# Design review: a minibinder against SepF

The binder covers a mixed surface on the cell division protein SepF from a Thermoplasmata archaeon. A helix presents basic, polar and nonpolar side chains, neighboring strands offer a hydrophobic patch, and a charged loop borders them.

Target sequence: MAKSGILRRHHGAETLEEGSFLDLGAMGFEGEDSPLGSRGTVRMAEVLRYEDVGTYSKLAYQGDIVVLDYTSIANDQVAMRRMSLDLKNVSKDIGGDVAGIAKNLICITPAGVRVDRQKLRPTL

Starting binder, a helical design of 75 residues: MSVIEYFVENILTMTELEKYAVFRELEKRGLVEDAFDAFDAEFESGTEEGKAKYMAFVLTFLGFDEDYYQRLKNQ

Here is the predicted structure of the unmutated complex.
């Protein structure tokens, strides 16, 4: 039985985390739908204008992996530069990663998820 | 030839590690904006090769991360 108070030392919330008799086990039923439910969901997003990056970046701030299809702006030099600058700043702000992963696809990730730029290849 | 000229001539045949190594050198020398200017000229040439070079540079800029580079180099 590993019911110890040691794991409770991470709070600025001292002993008062049990200010009610509420059983914390009962709260576990909400894990799937809780505010913590964003558990590395991969989102596919179409970029039609570089401004769309700001909207999709919010999902990465929330903990999602976002794959941006920039086909519609790929021949727009100004849009590509602006998007790349914005995404780089977002990645640094989140502490995640950002990289091209395929033709016309950029992936941006939350903290703790890296994009390996090296493609895995089968051995024949 | 200069670092930028080398990058422009060779970027389409470089590995990711090689592109990051050159980009890191550009960053160290304060030449990233000059490199953008050189790759802008490649795009503005109107050739498919020039557009591909620009895209490769932009994606190298986007994807470069010092910690990732160091891990990749030390494999």

The target helix carries Q77, M80, R81, S84, L85 and K88, the strands contribute V98, A99, G100 and I106, and the loop includes D116, R117 and Q118. All structures and binding effects here are computed, and none has been tested experimentally. Each variant is built on and compared with the current lead, initially the starting binder.

## The end of binder helix 4 and the target helix

The first variant combines G63L, at the end of binder helix 4, with Q75D at the C terminus. The G63 backbone hydrogen-bonds to target R117, while Q75 only grazes target Q118. Given these edits, the model expects diminished binding. L63 rests against target A99 and G100, and D75 hydrogen-bonds to Q118, but binder positions 63 and 20 both lose R117. That trade may be the cost, though neither edit is isolated.

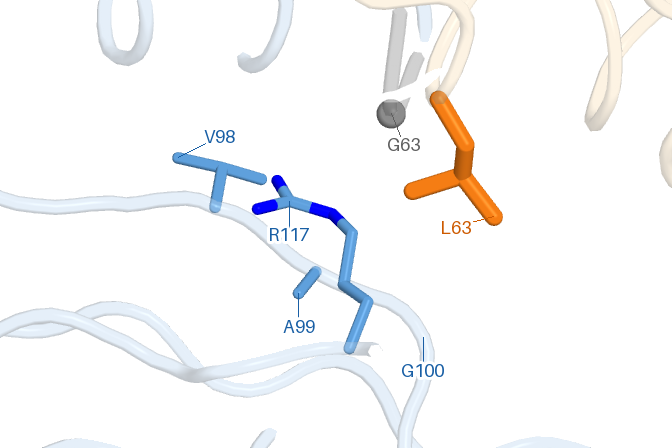
G63L beside target V98, A99, G100 and R117, with the old side chain in gray, the new in orange and target residues in blue. Dashes in these pictures mark polar contacts in a single prediction; a bond that most other predictions lack is treated as absent in the text.

D65E lengthens an acidic side chain in the binder loop after helix 4, where D65 brushes target R117. The edit is predicted to weaken binding. E65 finds no stable partner, and contacts elsewhere are both gained and lost, leaving no clear explanation.

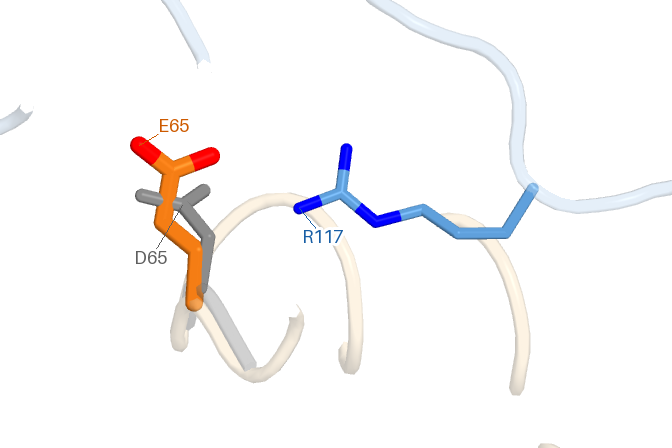
D65E near target R117.

F61V replaces a helix 4 ring that lies against target S84, L85 and K88. Predicted binding drops. V61 keeps the backbone hydrogen bond to K88 but loses the side-chain packing, probably because valine is too short to reach across the target helix.

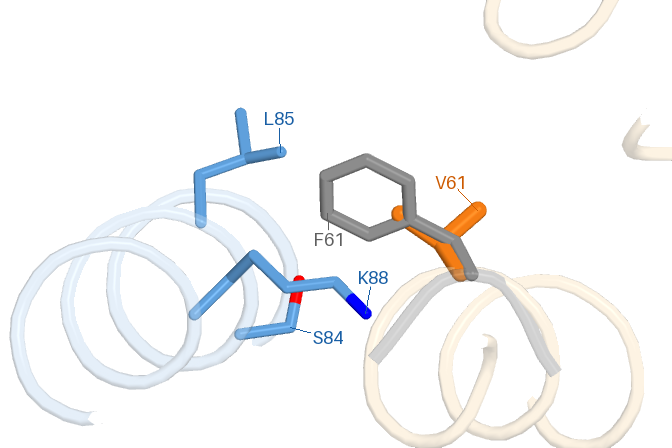
F61V with target S84, L85 and K88.

F36M changes a residue of binder helix 3 that leans on target R81. The computed effect on binding is negative. Methionine still touches R81, so the difference may lie in shape: a flat, rigid ring can suit arginine better than a flexible chain does.

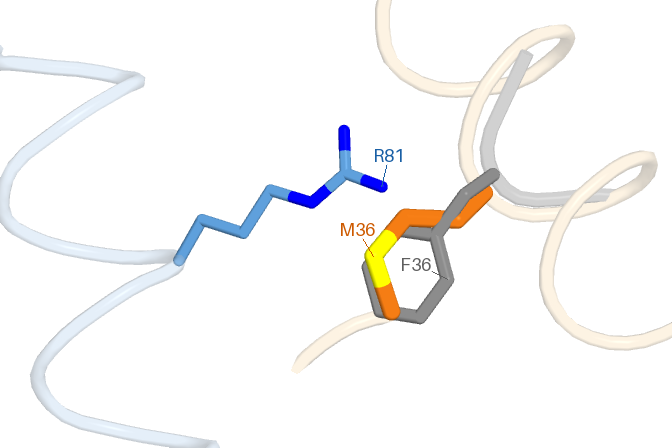
F36M next to target R81.

F61L and L62D alter neighbors in helix 4. F61 covers target S84, L85 and K88, while L62 nestles against target S84, V98 and I106. Together, the edits greatly weaken predicted binding. The model cannot place this variant reliably, so its contacts are unknown. A charge facing the hydrophobic strands is a plausible cause, and loss of the ring may add to it.

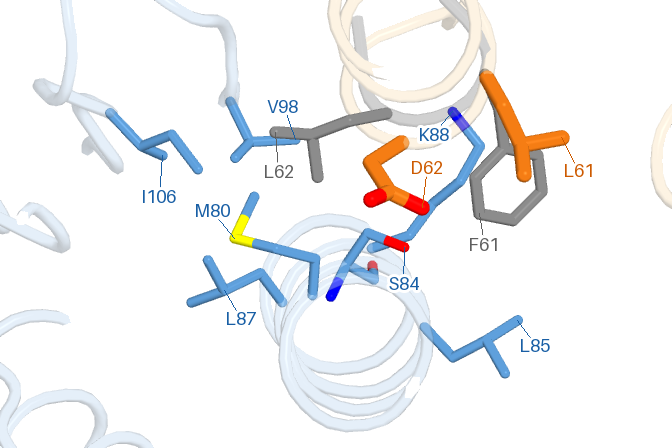
L62D and F61L laid onto the earlier design's pose, with target M80, S84, L85, L87, K88, V98 and I106.

G63N adds an amide side chain where the binder's glycine offers only a backbone hydrogen bond to target R117. This variant is predicted to bind more strongly and becomes the current lead. N63 keeps that bond, touches target A99 and hydrogen-bonds to the backbone of target G100. A small polar group likely suits the available strand backbone, and the gain comes even though binder Y20 loses R117.

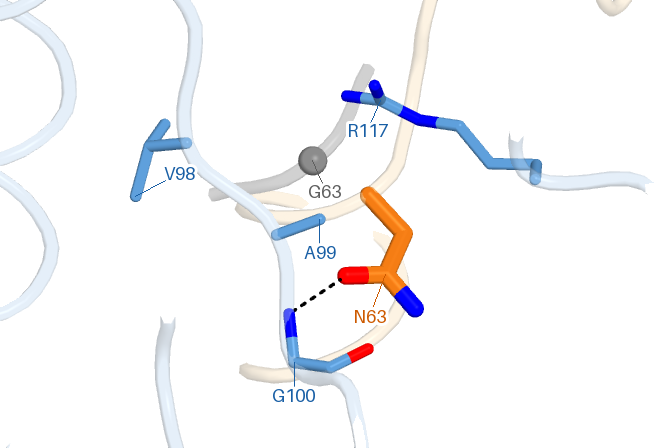
G63N with target V98, A99, G100 and R117.

## The target strands and adjoining loop

L62E comes paired with Y68A. Binder L62 contacts target S84, V98 and I106, and Y68, in helix 5, lies along target R117 and Q118. With both edits, the model expects sharply diminished binding. E62 touches target L87 and V98 but leaves I106, and A68 retains only R117. Either a partly buried charge or reduced cover of the loop could be responsible.

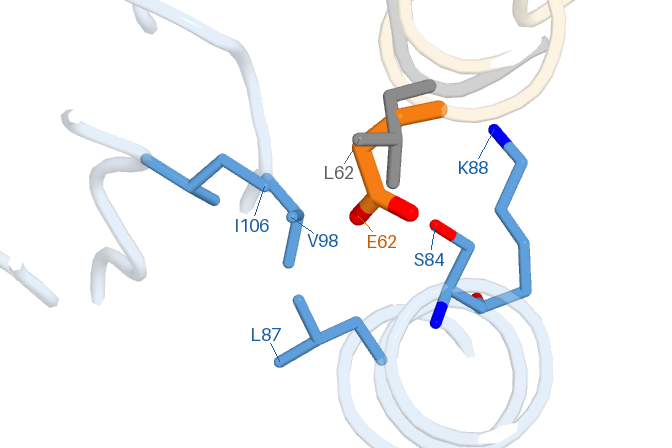
L62E among target S84, L87, K88, V98 and I106.

The next variant carries L62E alone, replacing the same leucine against target S84, V98 and I106. The edit greatly weakens modeled binding, so it needs no help from Y68A to cause a large loss. E62 hydrogen-bonds to S84 and touches I106 but loses V98. The new bond probably cannot repay the cost of removing water from a carboxylate in this nonpolar patch.

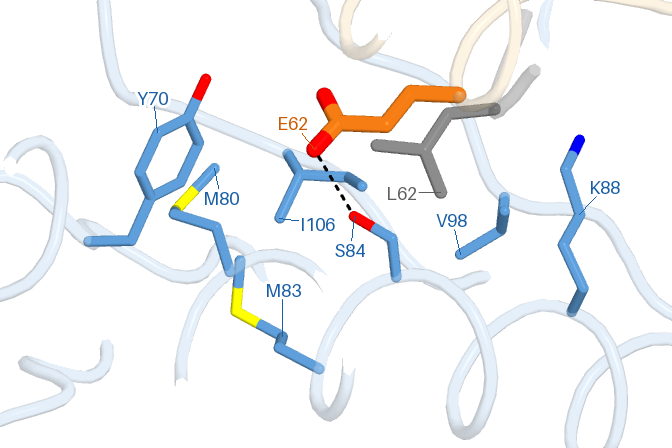
L62E with target Y70, M80, M83, S84, K88, V98 and I106.

L59K and N63R put positive charges on helix 4. Binder L59 only skims target Y70, whereas N63 engages target A99, G100 and R117. Predicted binding drops steeply, and the binder sits in a different pose. K59 has no lasting contact, and R63 scarcely reaches G100. Arginine may be too long for this spot or be repelled by R117, but its effect cannot be separated from the lysine's.

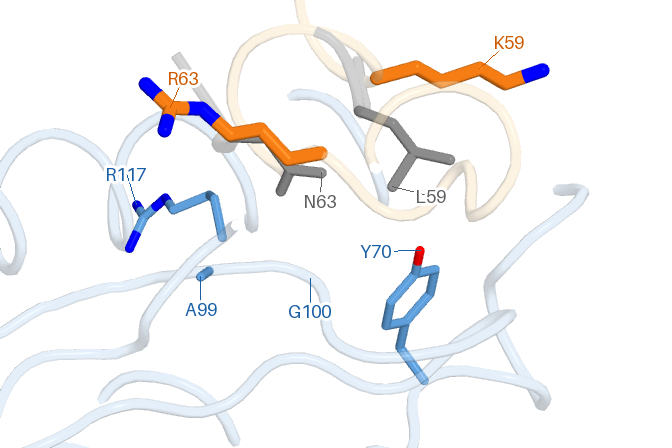
N63R and L59K with target Y70, A99, G100 and R117.

## Along the target helix

D40E extends a helix 3 side chain that forms a salt bridge with target R81. The predicted effect is positive, and this variant, which also carries N63, becomes the current lead. E40 makes the same salt bridge. Its extra reach may allow better geometry, although the contacts alone do not explain the gain.

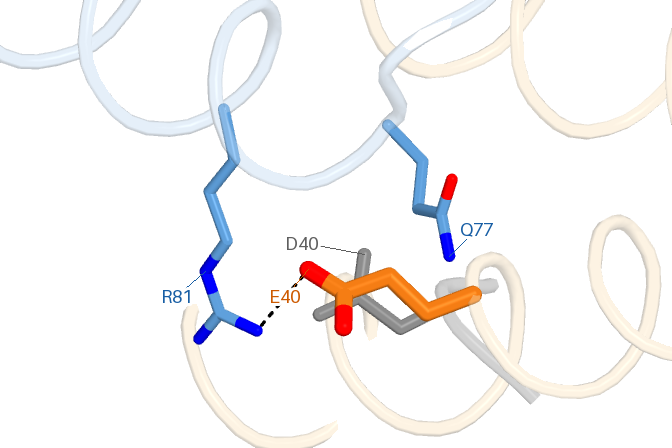
D40E beside target Q77 and R81.

Y54Q replaces a helix 4 tyrosine that rests on target Q77 and hydrogen-bonds to the backbone of target Q77 and R81. The edit leaves predicted binding about as it is and is not kept. Q54 still touches Q77 without those bonds, while binder E40 and M55 gain contact with target Q77 and A74, respectively. The tyrosine's bonds appear dispensable, or the new packing offsets their loss.

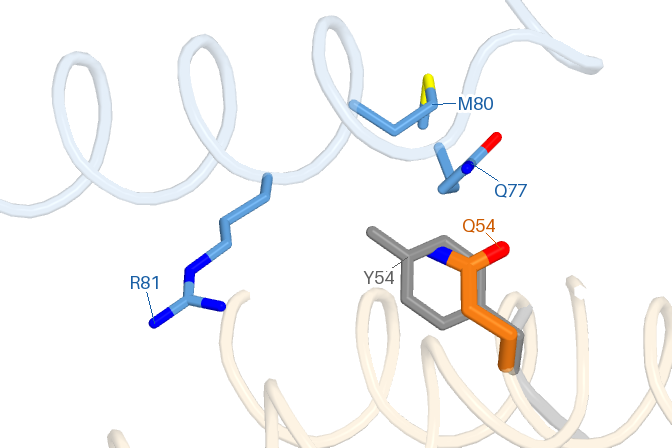
Y54Q with target Q77, M80 and R81.

F61H and Y68F each exchange one ring for another. Binder F61 lies across target S84, L85 and K88, and Y68 against target R117 and Q118. The variant is expected to bind about as strongly as the current lead, which stays in place. Both rings preserve the packing, and H61 adds a hydrogen bond to S84. Ring shape may matter more than polarity at these positions.

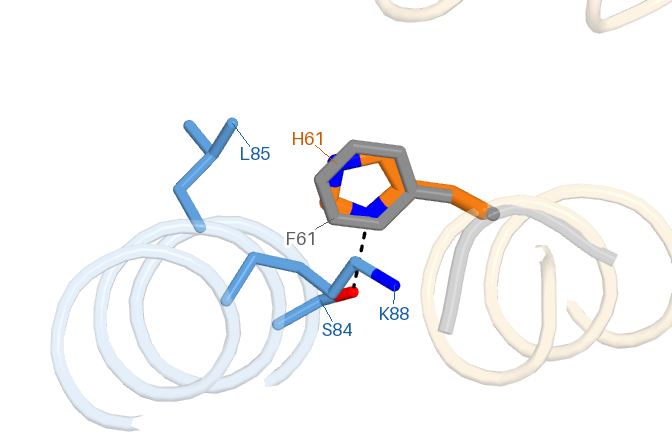
F61H against target S84, L85 and K88.

## Binder helices 2 to 5 around the site

N63T and Y68I introduce beta-branched side chains. Binder N63 contacts target A99, G100 and R117, while Y68 covers target R117 and Q118. Given the pair, the model expects much poorer binding. T63 keeps the hydrogen bonds to G100 and R117, but I68 loses Q118, and binder Y54 loses its bond to target R81. These changes seem small for such a loss. Beta branching is generally unfavorable in helices and could contribute at either position.

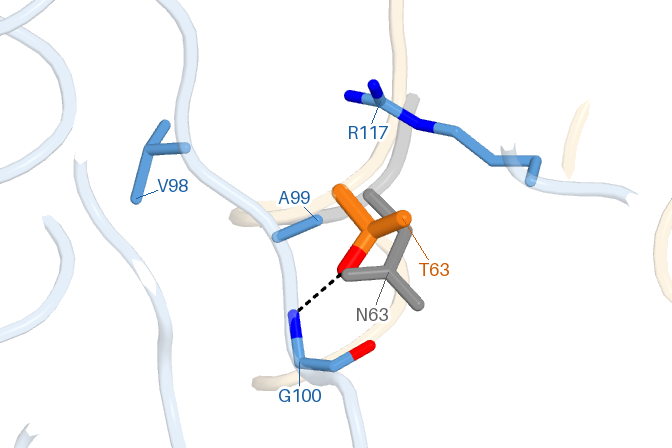
N63T with target V98, A99, G100 and R117.

F23L alters a helix 2 residue with no consistent target contact. The edit weakens binding in the model. L23 also stays clear of the target, while shifts elsewhere include binder L62 losing target V98. The effect is probably indirect, perhaps through the packing that positions the binder's helices.

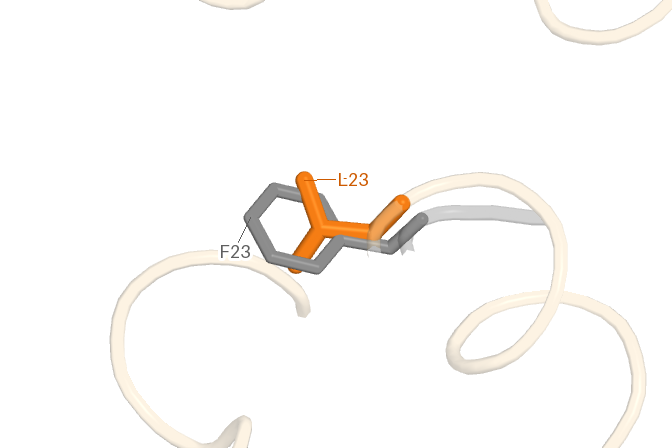
F23L, with no target residue close enough to be drawn.

F61V returns, now alongside N63 and E40, again replacing the ring against target S84, L85 and K88. Predicted binding falls. As before, V61 holds only the backbone bond to K88. The same result in two backgrounds supports a need for a side chain that spans this patch.

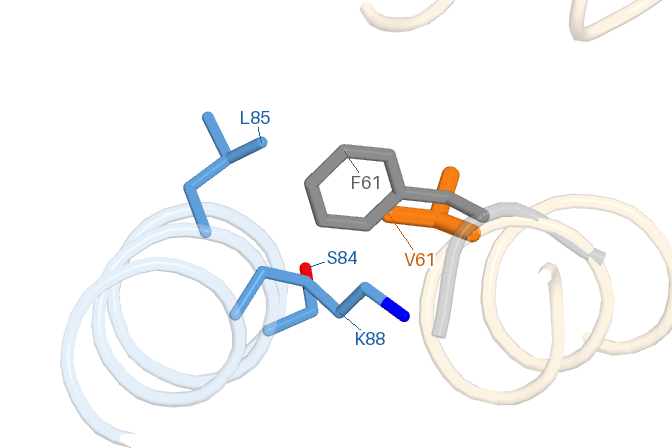
F61V beside target S84, L85 and K88.

L26I and Y54F come together. Binder L26, in helix 2, has no stable target contact, while Y54 touches target Q77 and bonds to the backbone of Q77 and R81. Their computed effect is positive, and both edits join the current lead. I26 remains off the interface. F54 gives up the hydrogen bonds and lies against target Q77 and M80, and binder E33 gains a salt bridge to R81. Nonpolar contact with methionine could explain the gain, but so could internal repacking around I26.

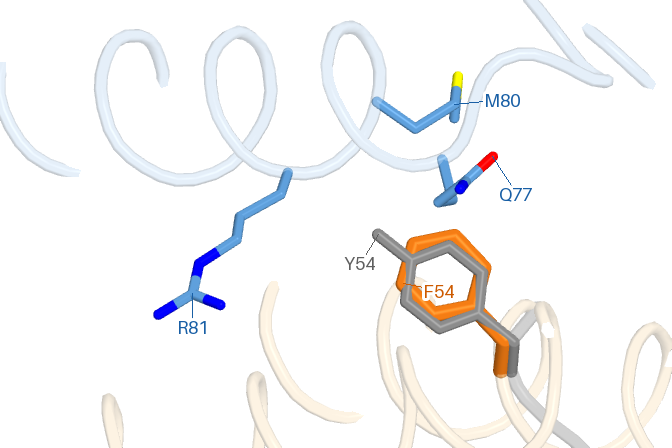
Y54F with target Q77, M80 and R81.

E27K reverses a helix 2 charge that lightly touches target K92, and the accompanying N63M replaces the asparagine bonded to the backbone of target G100. The pair strongly reduces predicted binding. K27 has no steady partner, and M63 lies against target A99, G100 and R117 without the G100 hydrogen bond. Both that missing bond and a less favorable charge near K92 may contribute.

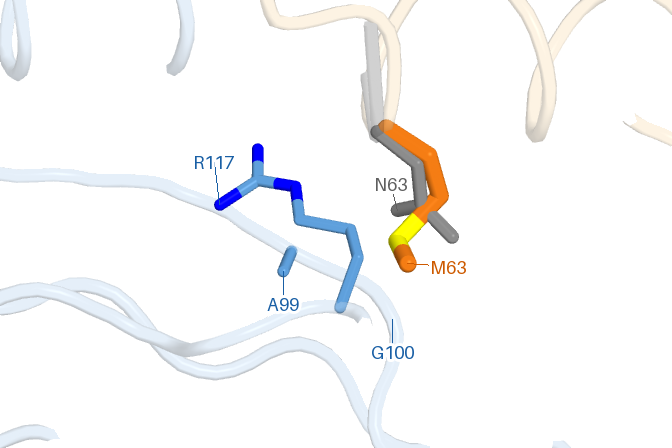
N63M beside target A99, G100 and R117.

F36Y and F43V change helix 3, where F36 contacts target R81 and L85, and F43 contacts target N75 and Q77. The variant is predicted to bind about as well as the current lead and is not carried forward. Y36 keeps its packing and adds a hydrogen bond to target S84. V43 retains only Q77, and binder E44 loses its bond to that residue. The edits may offset each other, or each may matter little.

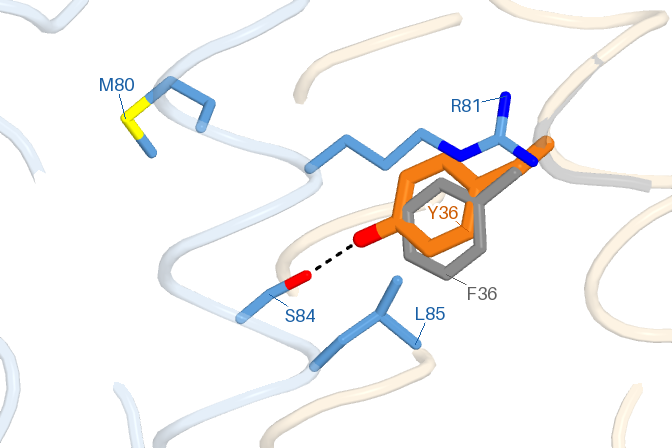
F36Y with target M80, R81, S84 and L85.

## The interface as a whole

The best design overall carries L26I, D40E, Y54F and G63N, and its predicted binding is far better than that of the starting binder.

Final sequence: MSVIEYFVENILTMTELEKYAVFREIEKRGLVEDAFDAFEAEFESGTEEGKAKFMAFVLTFLNFDEDYYQRLKNQ

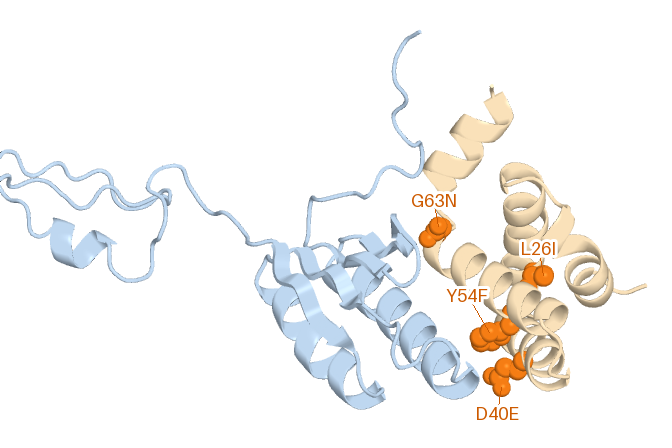
The final complex, with the target in pale blue, the binder in pale orange and side chains that differ from the start as orange spheres.

The predictions favor an interface anchored by the end of binder helix 4: a ring at 61 across target S84, L85 and K88, leucine at 62 against target V98 and I106, and asparagine at 63 to meet the backbone of target G100. Around target R81, they favor an aromatic residue at binder position 36 and glutamate over aspartate at 40, with binder E33 and D37 adding salt bridges. Position 54 is more tolerant, and phenylalanine does best there when accompanied by I26. A ring at 68 appears to suit target R117 and Q118, though that evidence comes only from paired edits.

The clearest thing to avoid, according to the predictions, is an acidic residue at binder position 62. Valine at 61, methionine at 36, glutamate at 65 and leucine at 23 are also disfavored, even though the last two make no steady target contact. Long or beta-branched side chains at 63 warrant caution, although each is seen only alongside a second edit.